The target is a hydrolase from an Acidobacteriota bacterium.

Target sequence: MSELLDRGRSVLVVIDVQEKLFPAVFDHERVLRKIDLLIAAANTFEIPVVLTEQYPAGLGPTIGEIRDLLPGTRALEKTHFSCVSSPGFSEHIYGLGRNQIVLAGIETHVCVAQTALELDFQGESVFLAADATSSRRPMDFEIGLRRLGRSGIAVTTAESVVYEWLRRAGTEEFRRLRSRLKEG

Starting minibinder sequence: VLDDDDPDASYDVIALVINTSPDGSSVTPRTKPVRLRRRDLVLEGDFWVVKRPGGTVIKVLEFL

Co-folded model of the target and the binder:
């Protein structure tokens, strides 16, 4: 099924963008810019944002640049690589009343990939903002994306996500997001 | 045969999946493999179904 993202059906899940992990992925500054764009758009459209953290006692919390965009949001902590395998995650997502899951975060070929595949296997619509993901090595990133695309995951980009939520120009939401779209 | 004593029992099925929008409109149904838990299955007429708060409806066609 090919469908556009709908702002009323979407939830944004930002996976494991943590202080001791994030600096090690390639092109992490681009990843941060794309996640910033996605969160700013989600806040503009009142789309829920879910944060996850892998073993934060050892790997630290979500980076400050993301926490500052989401005051009052607590991360869901996990030790499974797939968010779906973590107790309570699926129930939390279902409770938000959304059926389009937009994924961002790290690493593309590990937690992001396993989460995408398991959400798809649960029957939800899964979209991956590929430029809002990364891995430590470019090969793992590239092969991870290719595998996910062949598996029926909608591989897209952060800008494409935001334009689908917008649907048209000339709105107040478009005016609010214009500078970030220009720079991201 | 479903395991009524284990709400976490897991079943791989071929199902008809419908991801309904919040405004009540439907998208085209898709037939695909999915994994479901006993706790989520409800018998409606002749079919086992799952209905999620986000509007996803899953109708079991075949247990694998």
């Amino acid at each position: 099924m090919s469908e556009l993202l709908d702002r009323g059906r979407s939830v944004l899940v930002v996976i494991d963008v943590q202080e001791k992990l994030f600096p090690a992925v390639f092109d992490h500054e681009r990843v941060l810019r794309k996640i910033d764009l996605l969160i700013a758009a989600a806040n503009t459209f009142e789309i829920p944002v879910v944060l996850t953290e892998q073993y934060p006692a050892g790997l630290g919390p979500t980076i400050g640049e993301i926490r500052d965009l989401l005051p009052g949001t607590r991360a869901l902590e996990k030790t499974h690589f797939s968010c779906v395998s973590s107790p309570g995650f699926s129930e939390h997502i279902y409770g938000l009343g959304r059926n389009q899951i937009v994924l961002a975060g790290i690493e593309t070929h590990v937690c992001v990939a396993q989460t995408a595949l398991e959400l798809d296997f649960q029957g939800e619509s899964v979209f991956l903002a590929a430029d809002a993901t990364s891995s430590r090595r470019p090969m793992d990133f590239e092969i991870g994306l290719r595998r996910l695309g062949r598996s029926g995951i909608a591989v897209t980009t952060a800008e494409s996500v935001v334009y689908e939520w917008l649907r048209r120009a000339g709105t107040e939401e478009f005016r609010r997001l214009r500078s970030r779209l220009k720079e991201g | 045969v479903l395991d009524d004593d284990d709400p976490d029992a897991s079943y791989d099925v071929i199902a008809l999946v419908i991801n309904t929008s919040p405004d009540g409109s439907s998208v085209t149904p898709r037939t695909k493999p999915v994994r479901l838990r006993r706790r989520d299955l409800v018998l409606e007429g002749d079919f086992w179904v799952v209905k999620r708060p986000g509007g996803t409806v899953i109708k079991v066609l075949e247990f694998l």

However plausible they look, all structures and binding effects here are computed predictions, not measurements.

## Trial 1: position 30

R30->L replaces an arginine on binder strand 2 that only grazes target M1. Our model suggests that the mutation severely hinders recognition of the target, so the starting design remains the incumbent. No reliable bound arrangement emerges. Charge may matter here, but so faint a contact does not explain the loss.

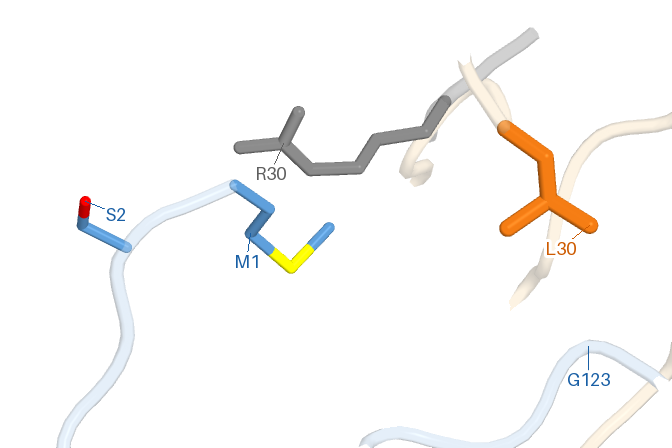
R30->L laid onto the incumbent's pose near target M1, S2 and G123, with the old side chain gray, the new one orange and target residues blue. Each close-up shows one of several predicted models, with close polar atoms joined by dashes; the discussion ignores those that don't recur across predictions.

## Trial 2: position 22

P22->S changes a binder loop proline that rests against target G8 and R9. The model reports essentially unaltered binding, and the incumbent stays. Serine only brushes those residues, and binder T56 loses its packing against target E124. The proline ring appears dispensable.

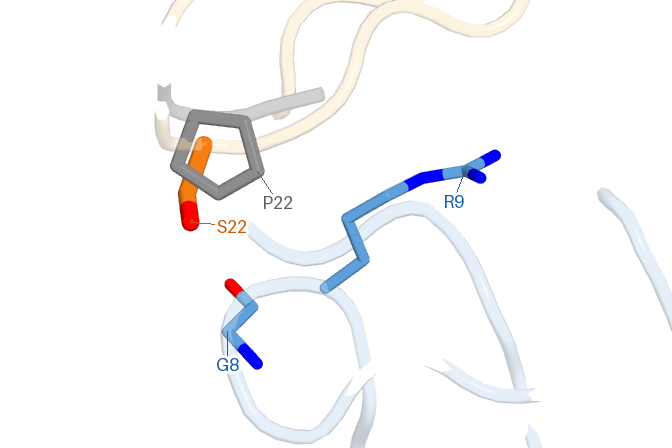
P22->S beside target G8 and R9.

## Trial 3: position 52

R52->Y replaces a strand 4 arginine that lies against target Y94, Q122 and E124, hydrogen bonding to Y94 and the Q122 backbone and forming a salt bridge with E124. When the variant's binding is computed, the result is a large loss relative to the incumbent, which is kept. The model cannot place the variant with confidence. Tyrosine probably cannot replace arginine's positive charge and multiple hydrogen bond donors.

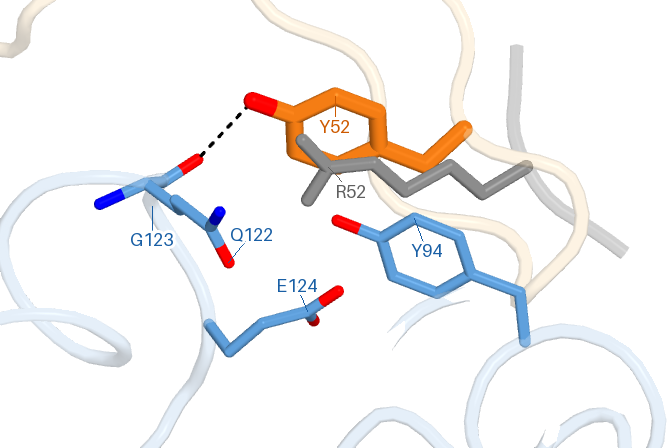
R52->Y among target Y94, Q122, G123 and E124.

## Trial 4: positions 22, 35 and 53

P22->V/R35->K/P53->T changes two loop prolines, P22 against target G8 and R9 and P53 against target Y94, plus strand 2's R35, which meets target F121 through packing and a backbone-to-backbone hydrogen bond. Under these mutations, the interface is expected to become weaker, and none is kept.

K35 preserves both F121 interactions, but V22 has no lasting contact and T53 only skims target Y94 and G97. Binder V34 shifts from F121 to Q122, and T56 loses its packing against E124. Looser loop packing is a possible cause, though no mutation is isolated.

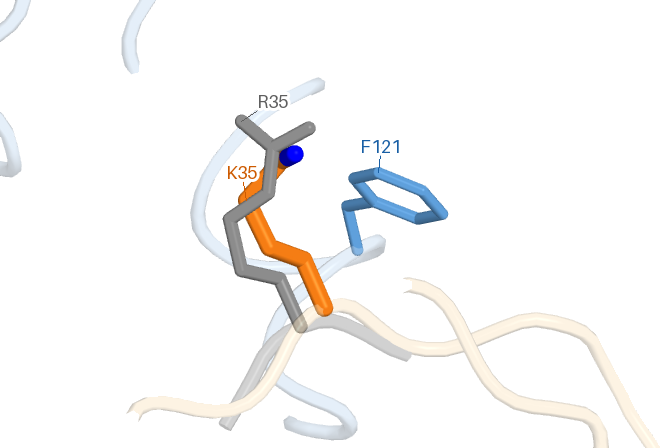
R35->K beside target F121.

## Trial 5: position 34

V34->A shortens a strand 2 side chain that leans on target F121. The predicted effect on binding, judged against the incumbent, is a large reduction, so valine stays. No convincing complex is found, suggesting that alanine is too small to supply the nonpolar packing needed here.

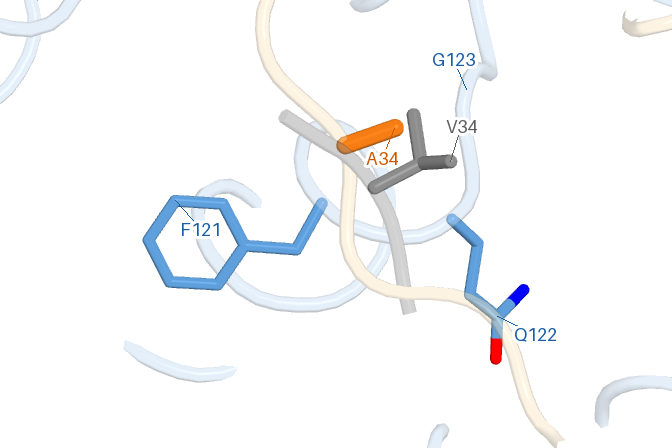
V34->A near target F121, Q122 and G123.

## Trial 6: position 17

V17->Y enlarges a strand 1 residue that sits against target G123. Our model suggests that this greatly hinders recognition, and the mutation is dropped. The variant has no dependable placement. Glycine lets a partner approach the backbone closely, which probably leaves too little room for an aromatic ring.

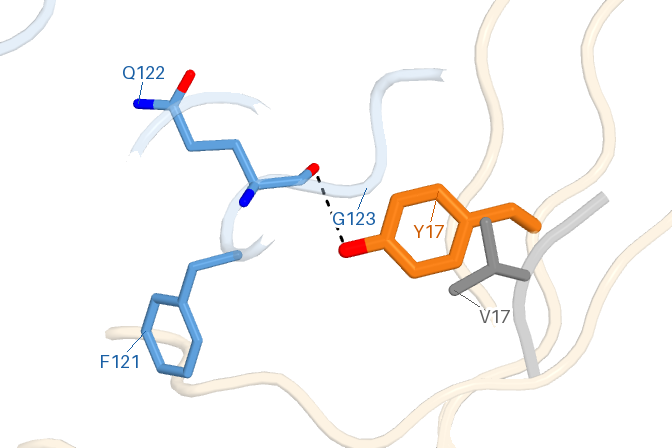
V17->Y near target F121, Q122 and G123.

## Trial 7: positions 19, 22 and 54

N19->H/P22->S/G54->N alters strand 1 and two loops. Binder N19 hydrogen bonds with target R9, G123 and S125, P22 rests on G8 and R9, and the G54 backbone bonds to N99. The model output is improved binding, and the triple variant becomes the incumbent.

H19 keeps the bond to the G123 backbone and lies against target N99, E124 and S125. S22 bonds to target D6 through both backbone and side chain, and touches G8. N54 nestles among target Y94, G97, R98 and N99, keeping the N99 bond and adding bonds to E124 and the R98 backbone. Binder R37 loses its salt bridge to target E91, and R52 its packing against E124. The new polar network plausibly outweighs these losses, but this trial cannot divide the credit.

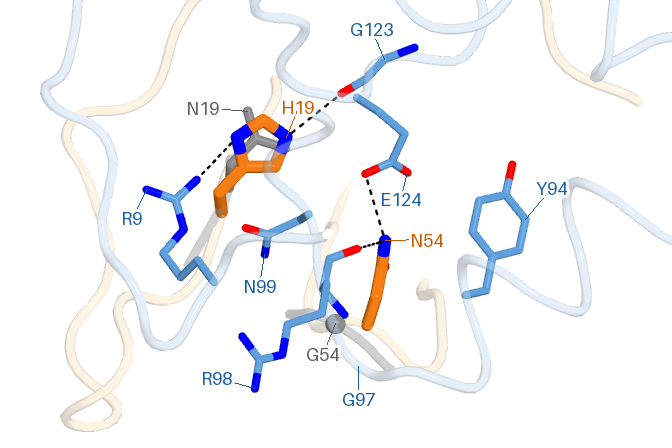
N19->H/G54->N among target R9, Y94, G97, R98, N99, G123 and E124.

## Trial 8: positions 22, 52 and 56

S22->A/R52->Q/T56->E changes the serine bonded to target D6 and two partners of target E124: the salt-bridging R52 and the hydrogen-bonding T56 on strand 5. Computed binding shows a large loss relative to the incumbent, which stands. No trustworthy pose results. Removing a positive charge while adding a negative one beside E124 is probably unfavorable, and losing the serine hydroxyl may contribute.

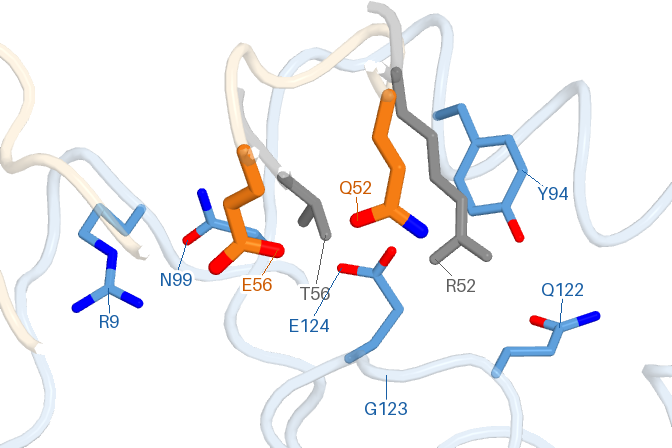
R52->Q/T56->E laid onto the incumbent's pose near target Y94, N99, Q122 and E124.

## Trial 9: positions 33, 52 and 58

P33->F/R52->L/I58->R changes the arginine paired with target E124 and two peripheral residues: P33 on strand 2 grazes target F121, and I58 on strand 5 grazes Q122 and G123. Under these mutations, the interface is predicted to become much weaker, and all are discarded. The model settles on no clear complex. Leucine cannot make arginine's polar contacts, a likely cause, although either bulky addition could also interfere.

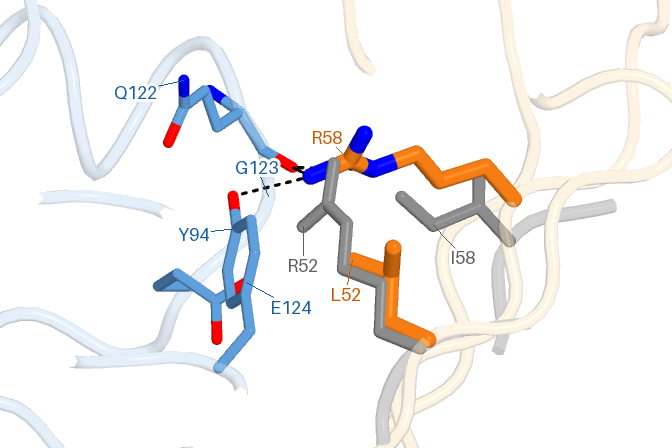
R52->L/I58->R near target Y94, Q122, G123 and E124.

## Trial 10: positions 32, 33 and 52

K32->N/P33->M/R52->I again changes P33, near target F121, and R52, against Y94, Q122 and E124. It also replaces strand 2's K32, which forms a salt bridge with target D120 and bonds to its backbone. The modelled effect on binding is a steep reduction, and the incumbent holds. No binding mode is assigned with confidence. Removing the positive partners of both D120 and E124 is a plausible cause, but the effects cannot be separated.

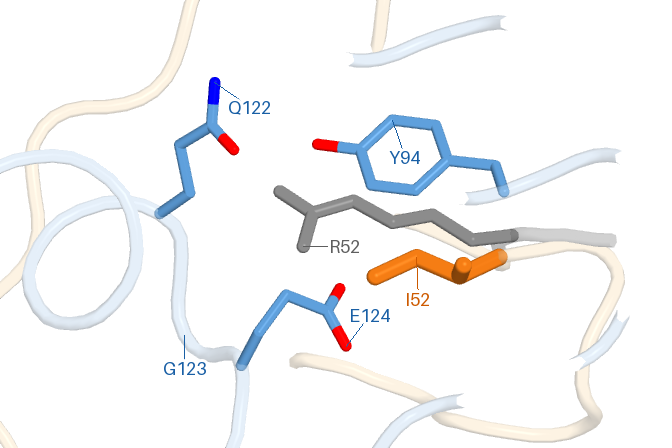
R52->I laid onto the incumbent's pose near target Y94, Q122, G123 and E124.

## Trial 11: position 12

D12->V replaces a strand 1 aspartate lying against target F121. Our model suggests that the mutation enhances recognition, and it joins the incumbent. Valine touches the same residue, with no contact changes elsewhere. A nonpolar side chain probably suits the phenyl ring better than a carboxylate, which is costly to shield from water.

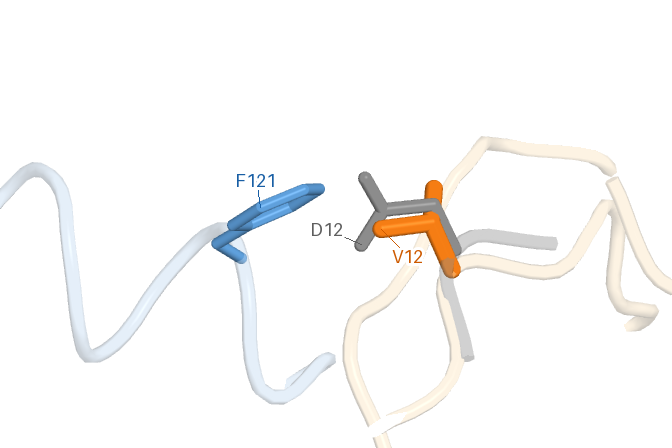
D12->V beside target F121.

## Trial 12: position 54

N54->G reverts the binder loop asparagine that contacts target Y94, G97, R98, N99 and E124. The model reports severely impaired binding, so N54 stays. Glycine only brushes G97 and N99. Binder T56 gains a bond to N99, but V17 loses its packing against G123, as does H19 against E124 and S125. This reversion isolates N54 as important in the incumbent, perhaps partly because it steadies neighboring contacts.

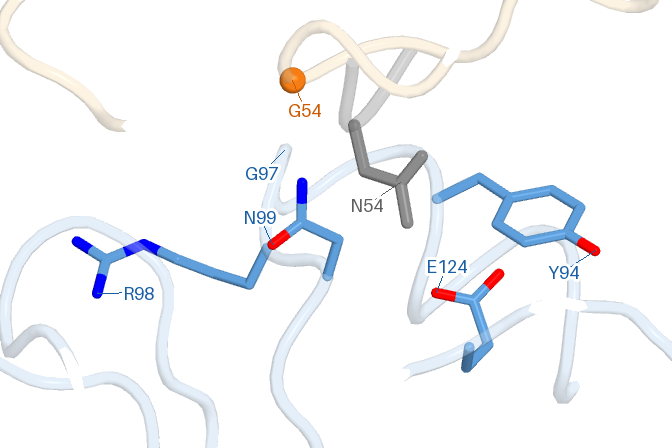
N54->G among target Y94, G97, R98, N99 and E124.

## Trial 13: positions 27, 35 and 52

V27->W/R35->M/R52->Q changes strand 2's V27, which lightly touches target E3 and R9, along with R35 at target F121 and R52 at Y94, Q122 and E124. When binding is modelled, the variant falls far below the incumbent and is set aside. Its position on the target is uncertain, as with every variant lacking R52. That points to the missing arginine without clearing the other mutations.

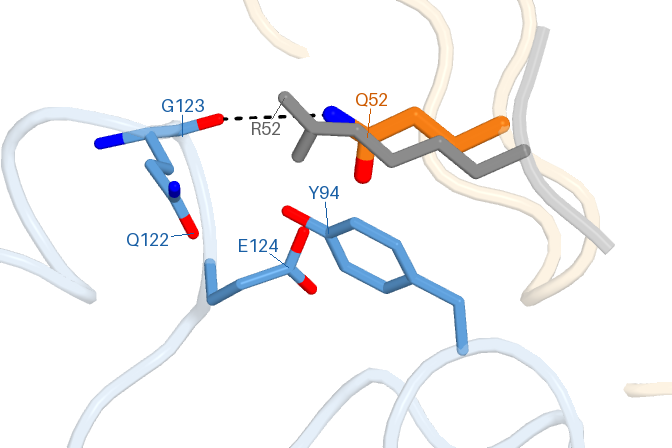
R52->Q among target Y94, Q122, G123 and E124.

## Trial 14: position 10

S10->E adds a charge at a strand 1 position with no persistent target contact. Under this mutation, the interface is expected to become neither stronger nor weaker, and S10 is kept. The glutamate also stays clear of the target, which probably explains the tolerance. Binder R35 gains a salt bridge to target E118 without evident benefit.

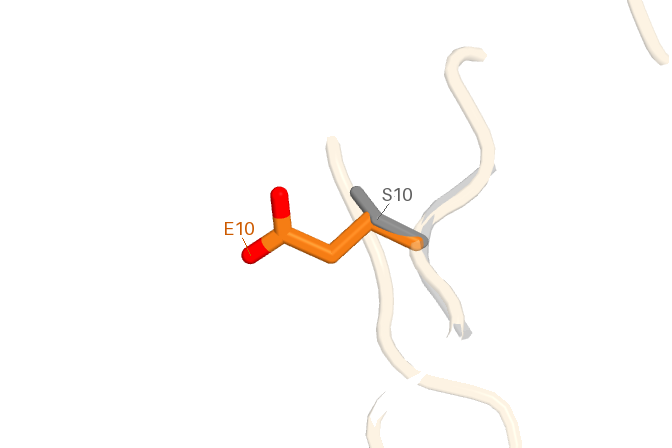
S10->E, with no target residue close enough to draw.

## Trial 15: position 47

F47->L changes a strand 4 residue that does not consistently reach the target. The predicted effect on binding, judged against the incumbent, is neutral, and F47 stays. Leucine makes no lasting contact either, and presumably serves as an adequate hydrophobic substitute within the binder.

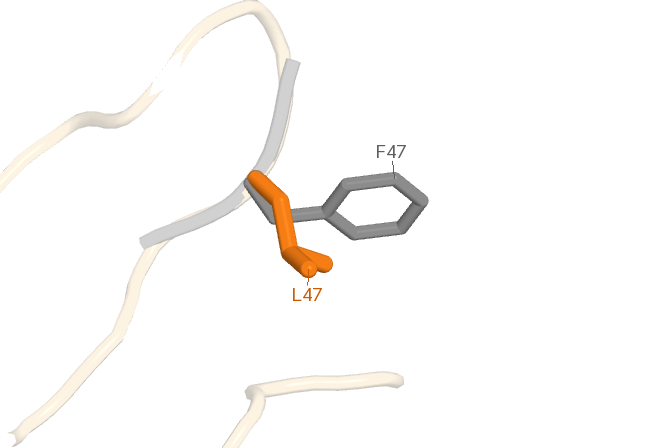
F47->L, with no target residue near enough to show.

## Trial 16: position 19

H19->Q replaces the strand 1 histidine that lies against target N99, E124 and S125 and bonds to the G123 backbone. Our model suggests that this does not appreciably affect recognition, so H19 remains. Glutamine bonds to target R9, E124 and S125 and touches N99, while binder R30 gains bonds to S125 and the G123 backbone. This polar patch seems to accept alternative networks, and extra hydrogen bonds need not bring a gain.

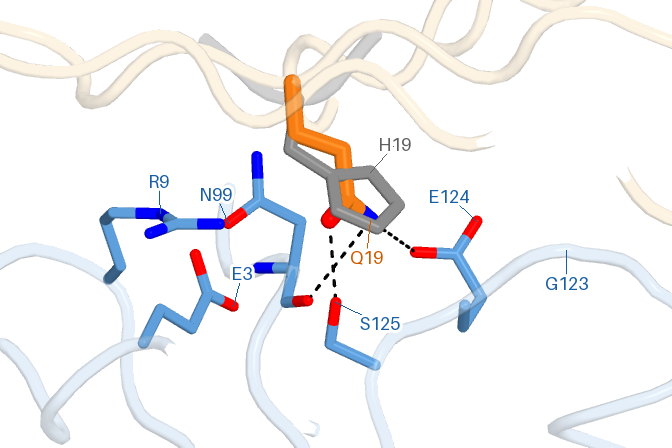
H19->Q among target E3, R9, N99, G123, E124 and S125.

## Trial 17: position 29

P29->L replaces a strand 2 proline with no stable target contact. The model output is improved binding, and the variant becomes the incumbent.

Leucine also stays off the target, but binder T28 gains a hydrogen bond to target E3, the S22 backbone bonds to target D6 again, and H19 settles against R9. H19 gives up its G123 bond and S125 packing, and binder T20 loses its backbone bond to N99. Removing proline may let the strand adjust, though these mixed changes do not clearly explain the gain.

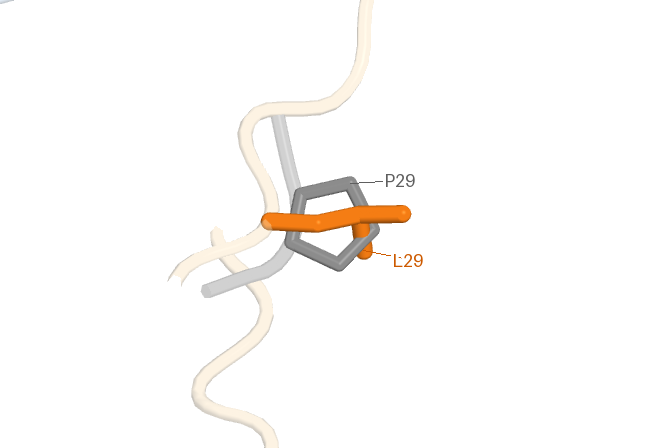
P29->L, with no target residue close enough to appear.

## The final design

The best design carries D12->V/N19->H/P22->S/P29->L/G54->N. It is predicted to bind far better than the starting design, with a confidently modelled interface.

Final sequence: VLDDDDPDASYVVIALVIHTSSDGSSVTLRTKPVRLRRRDLVLEGDFWVVKRPNGTVIKVLEFL

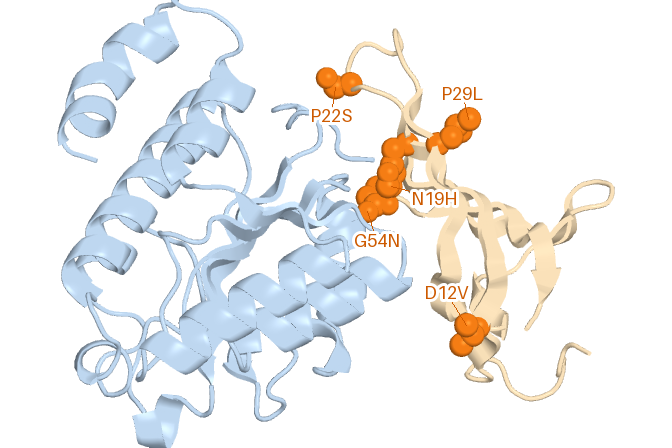
The whole final complex, with the target pale blue, the binder pale orange and side chains that differ from the start as orange spheres.

## What the target wants

The predictions favor a binder that covers target D120 through E124 and the neighboring Y94 through N99. Compact nonpolar side chains suit F121, Q122 and G123, with valine at binder positions 12, 17 and 34. The backbone at position 35 bonds to F121, whether the residue is arginine or lysine.

Around this packing, the predictions favor positive charges facing the target's acids, above all binder R52 at E124. In the final model, K32 and R30 also pair with target D120, and R37 with E91. Position 54 calls for asparagine, whose amide can bond into the patch around target R98 and E124. Position 19 accepts histidine or glutamine, while the small polar S22, T28 and T56 meet target D6, E3 and E124, respectively. Leucine is preferred to proline at 29, apparently indirectly.

The predictions argue against replacing R52, putting leucine at 30, enlarging V17 to tyrosine, or trimming V34 to alanine or N54 to glycine.